# Changing a nanobody against an Activator of Hsp90 ATPase homologue

The target was the Activator of Hsp90 ATPase homologue 1/2-like C-terminal domain-containing protein from Acidobacteriota.

Target sequence: MRFDVTRSATLQIKIESDAAHIFEYLSDATKLSLWFPDQAVFEPQIGGRYHFRWKETAGLWSGVVTDFVRGSTLAFTWRPPDEPYETNVRFRLIPQSSETVVELTHSGFTSSGSLDKAIEAWRFYLQNLKSVMEEATDLRGRSNKRRSPAPVRPRRQRKAKA

Starting nanobody, numbered sequentially along the chain: QVQLVESGGGLVQAGDSLRLSCAASGRTSSTLQYAWFRQAPGKEREFVAAIRLVDGSTYYADSVRGRFTISKDNAKNTVNLRMNSLKSEDTAIYYCAALVEVIVPLSVNPDDVDYWGQGTQVTVSS

The two are predicted to dock like this:
Amino acid sequence: MRFDVTRSATLQIKIESDAAHIFEYLSDATKLSLWFPDQAVFEPQIGGRYHFRWKETAGLWSGVVTDFVRGSTLAFTWRPPDEPYETNVRFRLIPQSSETVVELTHSGFTSSGSLDKAIEAWRFYLQNLKSVMEEATDLRGRSNKRRSPAPVRPRRQRKAKA
Amino acid sequence: QVQLVESGGGLVQAGDSLRLSCAASGRTSSTLQYAWFRQAPGKEREFVAAIRLVDGSTYYADSVRGRFTISKDNAKNTVNLRMNSLKSEDTAIYYCAALVEVIVPLSVNPDDVDYWGQGTQVTVSS
């Protein structure tokens, strides 16, 4: 039967590191917390579960690892706190000599507004991954007035009491 | 860290062809996409064409599809825009752009550009 068309985006950034090293930053809870969530629990295997927390937001982002090829591919479902549906995140690492292209695809969005916010968030966090790995500099919470965005999370529809 | 220098602009007549070049120098290794944008008098800067370096795929604005061709010369580190069947509507300053990120489906927002060239004028007289 016919269903709503879903939307996706793919983002790429190049990092001066090998794919195996970058994959550790995608799949190890301690290394994830250096650039992405403030706190992470992550089981690095297909069927593994994860929970991410950002200090300035309520609740946990969570999901299940759906693809895992060490040094190459990581995919997982993505459910923000209090959201009625999940989306899908896929990382693919493309080695290019001494560098690696990090490709992120986030799919399953039902609106362009949600996708646009996800793109903005992922642009920041991919840039932060690059900054942490290449320059040992964490961009989250820097003192300029622009604050780190929360990861992909369309706010719940306006609630009467919100 | 990336410098972009355009050349090849000028005055031509409708129906003519013109080739723009963009020389890229500096720390270009992080660049994943080159693009051309243009800005006509009184209008916002708009996307023209892009080339994605990972696989060489190209993208065009609807207004130029079939008439313009973007290409990358890796030996010279130049990005070229061949413009055929020029129209007066193509009159604009043309800007070379470099992006250290790629967004698909193609995001053509000028705010995504990391480095701009200074621009080269193309004027198409009828």

Nothing here was measured; all structures and outcomes are computed predictions.

Candidate 1. Due to Leu32Asn, the predicted interaction was undermined. Leu32, in the binder's CDR1 loop, had rested against the target's strand residues Gln12, Ile13 and Lys14. With asparagine there, the binder could not be placed reliably, which suggests that this stretch of strand preferred a nonpolar partner.

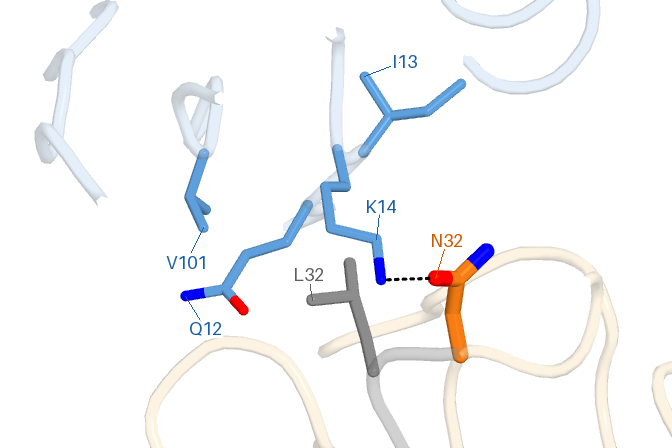
Leu32Asn beside target Gln12, Ile13, Lys14 and Val101, with the old side chain gray, the new one orange and target residues blue. In every panel, a dashed line is a polar contact in that particular model; the text follows the consensus of the predictions, so the two can differ.

Candidate 2. Pro105Ser, in CDR3, probably made a worse binder, according to the prediction. The proline had only grazed target Ser8 and Ala9, yet the serine version had no dependable binding position. Such faint contacts did not explain the loss.

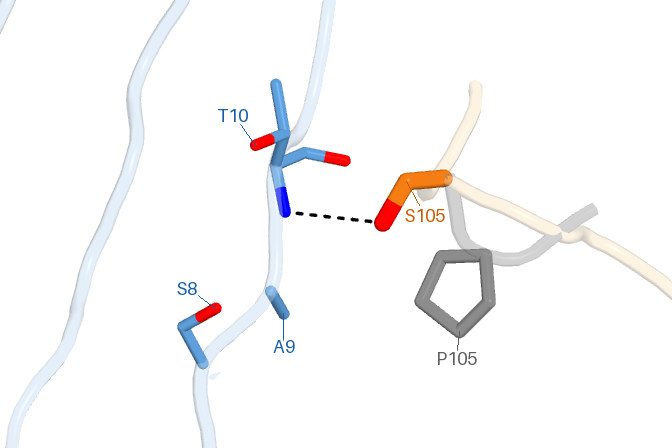
Pro105Ser near target Ser8, Ala9 and Thr10.

Candidate 3. It would seem that Ser29Asn, Arg52Pro, Val54Phe and Val102Ala together left predicted affinity lower. In CDR1, Ser29 had made a backbone hydrogen bond to target Lys14, while Arg52 and Val54 in CDR2 had only skimmed the surface. Val102 in CDR3 had leaned on target Gln12 and paired with its backbone. No convincing complex formed, and no single change could be blamed.

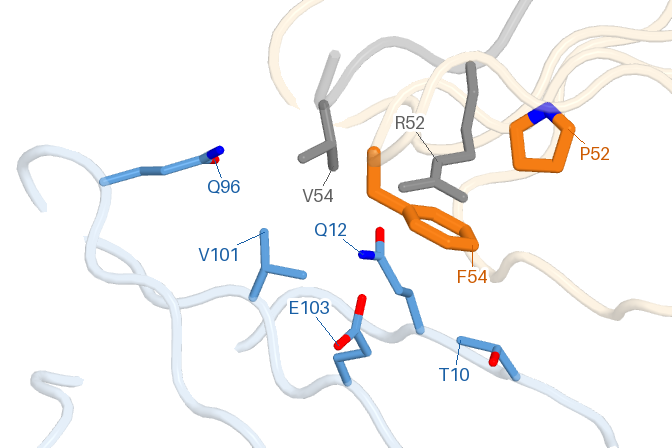
Val54Phe and Arg52Pro with target Thr10, Gln12, Gln96, Val101 and Glu103.

Candidate 4. Ser30Lys, in CDR1, was unfavorable for predicted binding. The small serine had sat in light contact with target Lys14 and Lys130, and its replacement left the binder's position uncertain. Adding a positive charge beside these lysines plausibly caused repulsion.

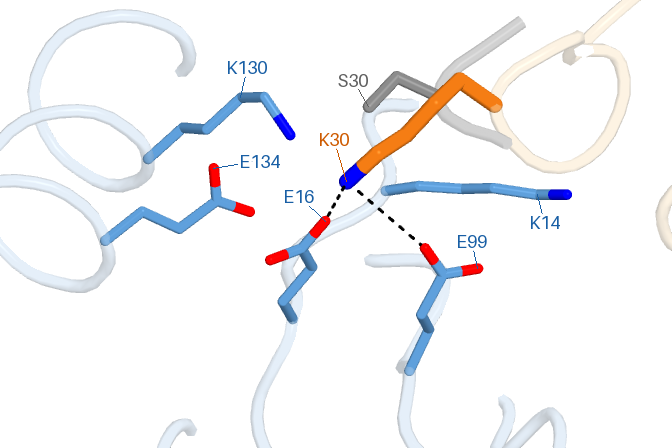
Ser30Lys among target Lys14, Glu16, Glu99, Lys130 and Glu134.

Candidate 5. Introduced into CDR3, Val102His compromised the predicted affinity. Valine had lain against target Gln12, their backbones hydrogen-bonded, whereas histidine gave no trustworthy arrangement. Valine branches close to the backbone and favors an extended chain, so it may have supported that pairing better.

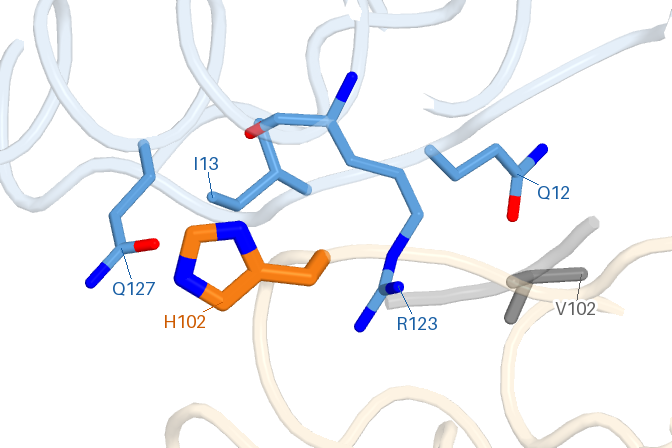
Val102His laid onto the earlier design's pose, with target Gln12, Ile13, Arg123 and Gln127.

Candidate 6. Due to Leu32Lys, the modelled interaction was weakened. Leucine's fit against target Gln12, Ile13 and Lys14 gave way to an unsettled complex. As with asparagine, losing a compact hydrophobic side chain was a likely cause, perhaps compounded by the nearby charge of Lys14.

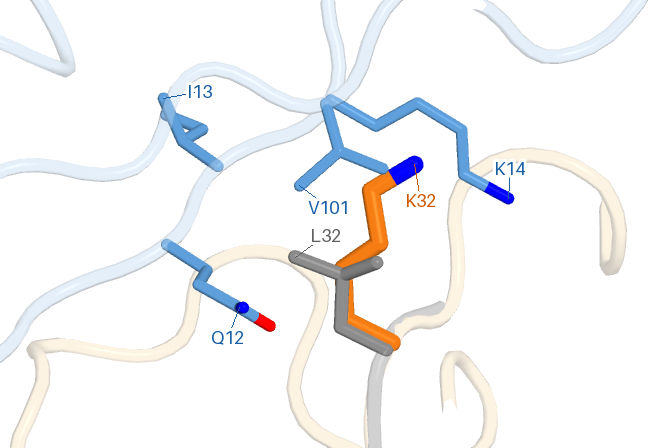
Leu32Lys laid onto the earlier design's pose, with target Gln12, Ile13, Lys14 and Val101.

Candidate 7. Val54Tyr in CDR2, with Val100Ala, Ile103Ser and Val104Ser in CDR3, was predicted to make a worse binder. Val54 and Val100 had been marginal contacts, but Ile103 had nestled against target helix residues Ile119 and Arg123, and Val104 had paired backbones with target Thr10. The candidate found no secure placement. Stripping nonpolar bulk from CDR3 may have mattered, though the changes were not separated.

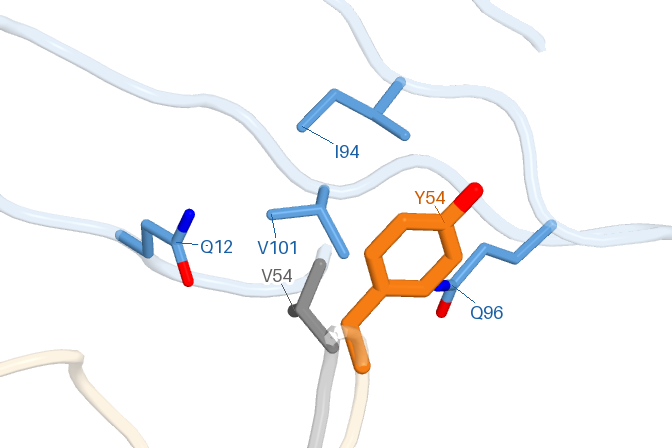
Val54Tyr laid onto the earlier design's pose, with target Gln12, Ile94, Gln96 and Val101.

Candidate 8. Ile103Asp alone seemed to leave computed affinity lower. Isoleucine had met target Ile119 and Arg123, while aspartate produced no reliable complex despite its potential attraction to arginine. The site apparently needed hydrophobic contact more than a complementary charge. The starting design remained the running best.

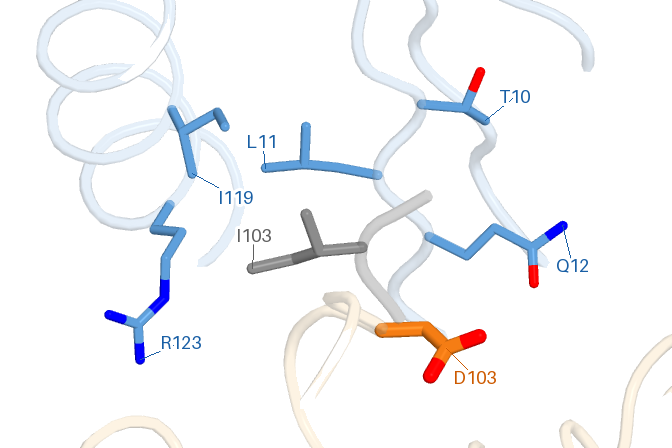
Ile103Asp laid onto the earlier design's pose, with target Thr10, Leu11, Gln12, Ile119 and Arg123.

Candidate 9. Val100Glu, in CDR3, was strongly favorable for predicted binding and gave the new running best. Valine had brushed target Gln12, Ile13 and Lys14, and glutamate merely brushed the first two, so direct contacts did not explain the large gain. Farther along the loop, however, Ile103 gained contact with target Leu11, and Leu106 with target Ile119. The change may have helped CDR3 settle onto this hydrophobic surface.

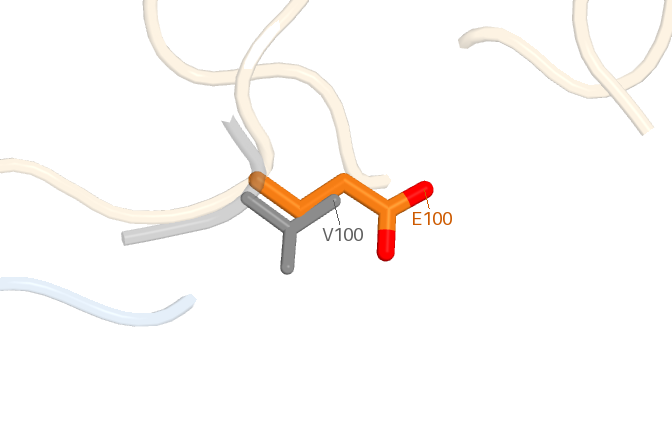
Val100Glu, with no target residue close enough to be drawn.

Candidate 10. Introduced together into CDR3, Leu99Ile, Glu101Leu, Leu106Pro and Asn109Asp improved the predicted affinity, and all were carried forward. Position 101 traded a salt bridge with target Arg123 for packing against Leu11, Arg123 and Gln127. Position 109, previously unengaged, formed a salt bridge with target Arg155. Position 106 left target Ile119 and only grazed Lys161, while 99 had no lasting contact either way. The binder also shifted: its Arg52 gained a hydrogen bond to target Gln12, its Asp112 gained a salt bridge with target Arg158, and its Val102 stopped leaning on Gln12. The credit belonged to the set as a whole.

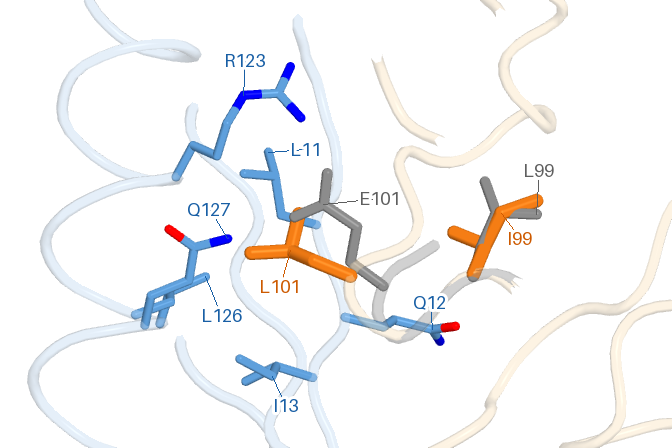
Glu101Leu and Leu99Ile, the old binder laid onto the new pose, with target residues including Leu11, Arg123 and Gln127.

Candidate 11. With Ser29Arg, the predicted interaction was essentially undisturbed, and the change was not kept. Arginine retained the backbone hydrogen bond to target Lys14, replaced serine's hydrogen bond to Glu16 with a salt bridge, and reached Glu99. Meanwhile, binder Arg27 lost its own salt bridge to Glu16, as did binder Asp112 to target Arg158. Gains and losses appeared to cancel.

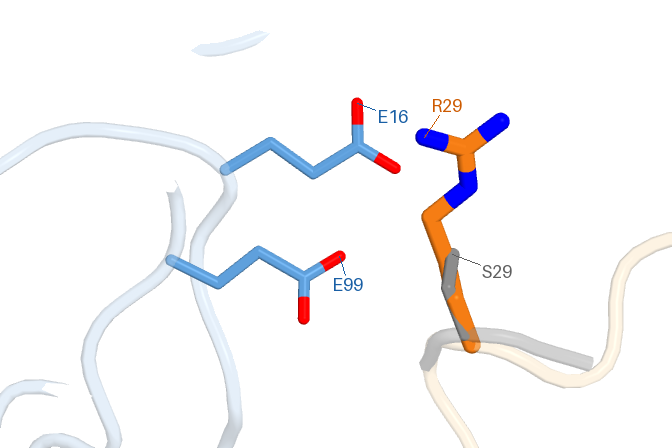
Ser29Arg with target Glu16 and Glu99.

Candidate 12. Leu32Tyr, Val54Trp, Leu101Gln and Asp111Trp probably made a far worse binder, as modelled. Leu32 had covered target Gln12 through Lys14, and Leu101 had fitted against target Leu11, Arg123 and Gln127. Val54 and CDR3's Asp111 had been peripheral. No credible complex remained. Crowding by large rings or added polarity at 101 could each have contributed.

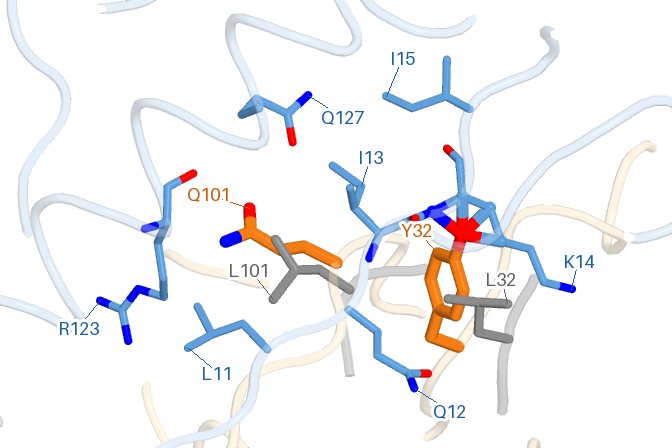
Leu101Gln and Leu32Tyr with target Leu11 through Ile15, Arg123 and Gln127.

Candidate 13. It would seem that Ser30Arg left predicted affinity lower. In the running best, serine hydrogen-bonded to target Lys130. Arginine formed salt bridges with target Glu16 and Glu134 but brought its positive charge close to Lys130, and binder Asp112 lost its bridge to target Arg158. Together with Ser30Lys, this suggested that a long, positive side chain cost more here than it returned.

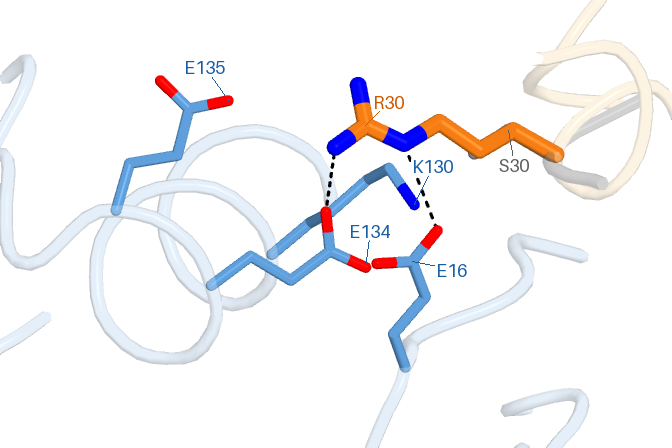
Ser30Arg among target Glu16, Lys130, Glu134 and Glu135.

Candidate 14. Leu32Glu was highly unfavorable for predicted binding. Leucine had lain along target Gln12, Ile13 and Lys14, and glutamate left the binder without a well-defined position. Neutral polar, positive and negative replacements had now all fared worse, pointing to hydrophobic packing as this residue's job.

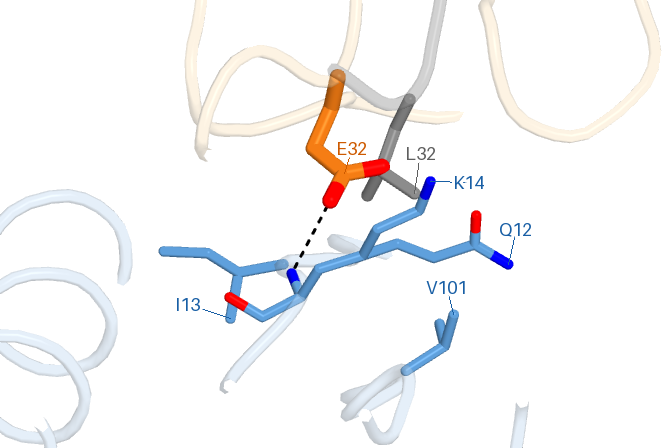
Leu32Glu beside target Gln12, Ile13, Lys14 and Val101.

Candidate 15. Introduced into the running best, Pro105Ser gave an improved predicted affinity and was kept. Neither residue held a lasting contact with the target. Elsewhere, binder Leu32 gained contact with target Val101, and binder Arg52 lost its hydrogen bond to target Gln12, which did not clearly explain the gain. The same change had hurt the starting design, so its effect presumably depended on the since-altered CDR3 around it.

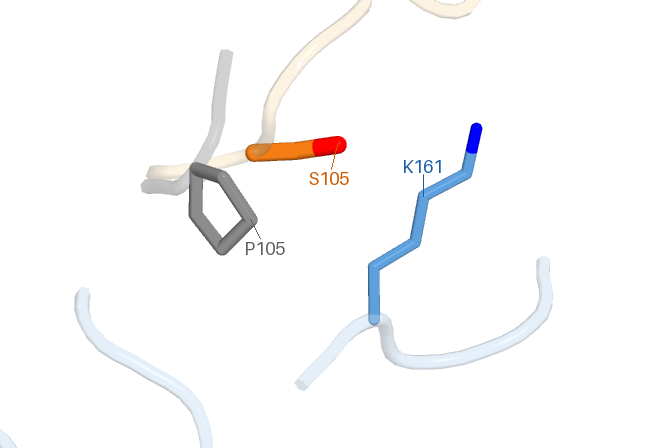
Pro105Ser with target Lys161.

Candidate 16. With Asp114Ala, in CDR3, the modelled interaction was about as strong as before, and the running best stood. Aspartate had only brushed target Arg147, and alanine found no regular partner. Binder Ile103 lost contact with target Ile119, without an evident overall cost.

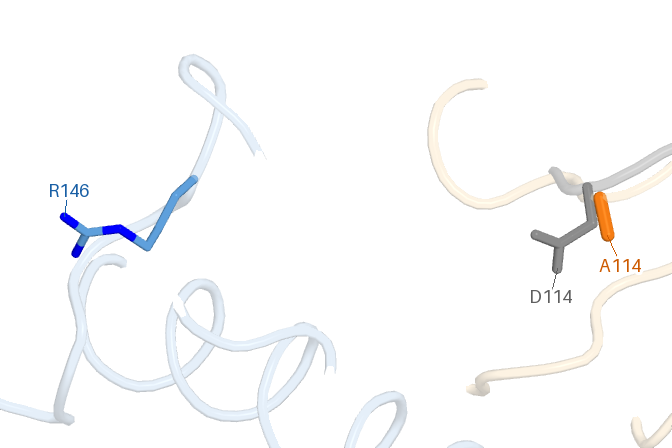
Asp114Ala with target Arg146.

Candidate 17. Asp114Asn was probably a neutral change for predicted binding and was not adopted. Like alanine, asparagine gave up the faint contact with target Arg147 and made no persistent new one. The negative charge at 114 therefore seemed dispensable.

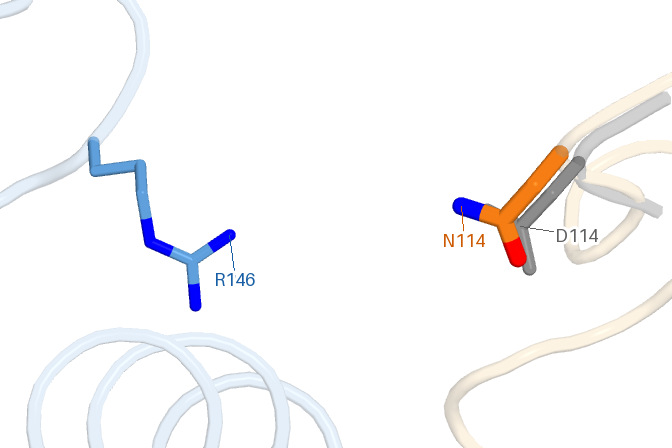
Asp114Asn with target Arg146.

Candidate 18. Leu101Tyr appeared to leave the expected affinity lower. Tyrosine still met target Leu11 and Arg123, exchanged Gln127 for Leu126, and hydrogen-bonded to the backbone of Arg123. The binder shifted, and its Ser29 gained a hydrogen bond to target Glu16. The larger ring may have forced a poorer overall fit despite these added bonds.

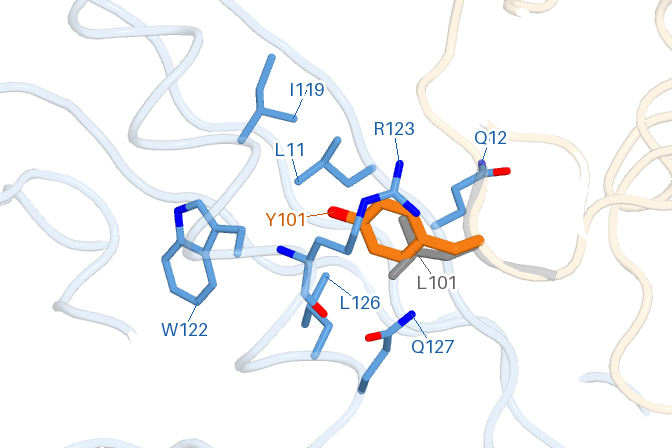
Leu101Tyr with target residues including Leu11, Trp122, Arg123, Leu126 and Gln127.

The best design overall was candidate 15, which carried Leu99Ile, Val100Glu, Glu101Leu, Pro105Ser, Leu106Pro and Asn109Asp, all in CDR3. It was predicted to bind far better than the start, with a confidently modelled interface.

Final sequence: QVQLVESGGGLVQAGDSLRLSCAASGRTSSTLQYAWFRQAPGKEREFVAAIRLVDGSTYYADSVRGRFTISKDNAKNTVNLRMNSLKSEDTAIYYCAAIELVIVSPSVDPDDVDYWGQGTQVTVSS

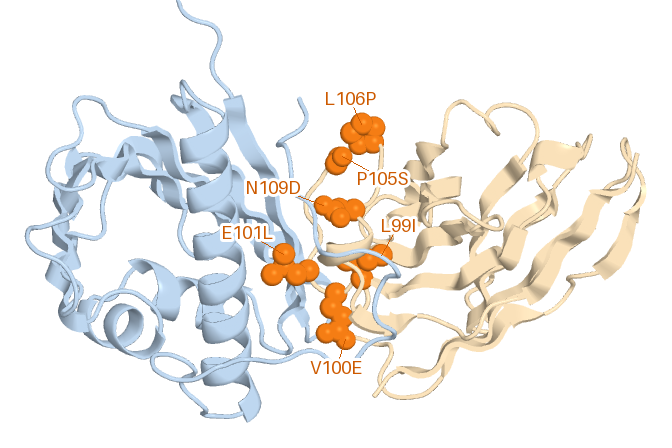
The whole final complex, with the target pale blue, the binder pale orange and side chains that differ from the start as orange spheres.

For this target, the predictions favored a CDR3 that paired backbones with the strand, through binder Val102 and Val104 to target Gln12 and Thr10. Alongside those valines, they favored aliphatic side chains reaching both strand and helix: Leu101 against target Leu11, Arg123 and Gln127, and Ile103 against target Leu11 and Ile119. Binder Asp112 added a salt bridge to Arg123. Glutamate at 100 and, in the remodelled loop, serine at 105 seemed to help indirectly.

Outside CDR3, the favored design kept hydrophobic Leu32 over target Gln12 through Lys14, with both Leu32 and Val54 touching target Val101. The binder's small Ser30 hydrogen-bonded to target Lys130, and its Ser29 made a backbone hydrogen bond to target Lys14. Binder positions 29 and 114 tolerated the single changes tried. The predictions argued against polar or charged residues at 32, long positive ones at 30, tyrosine at 101, histidine at 102 and aspartate at 103.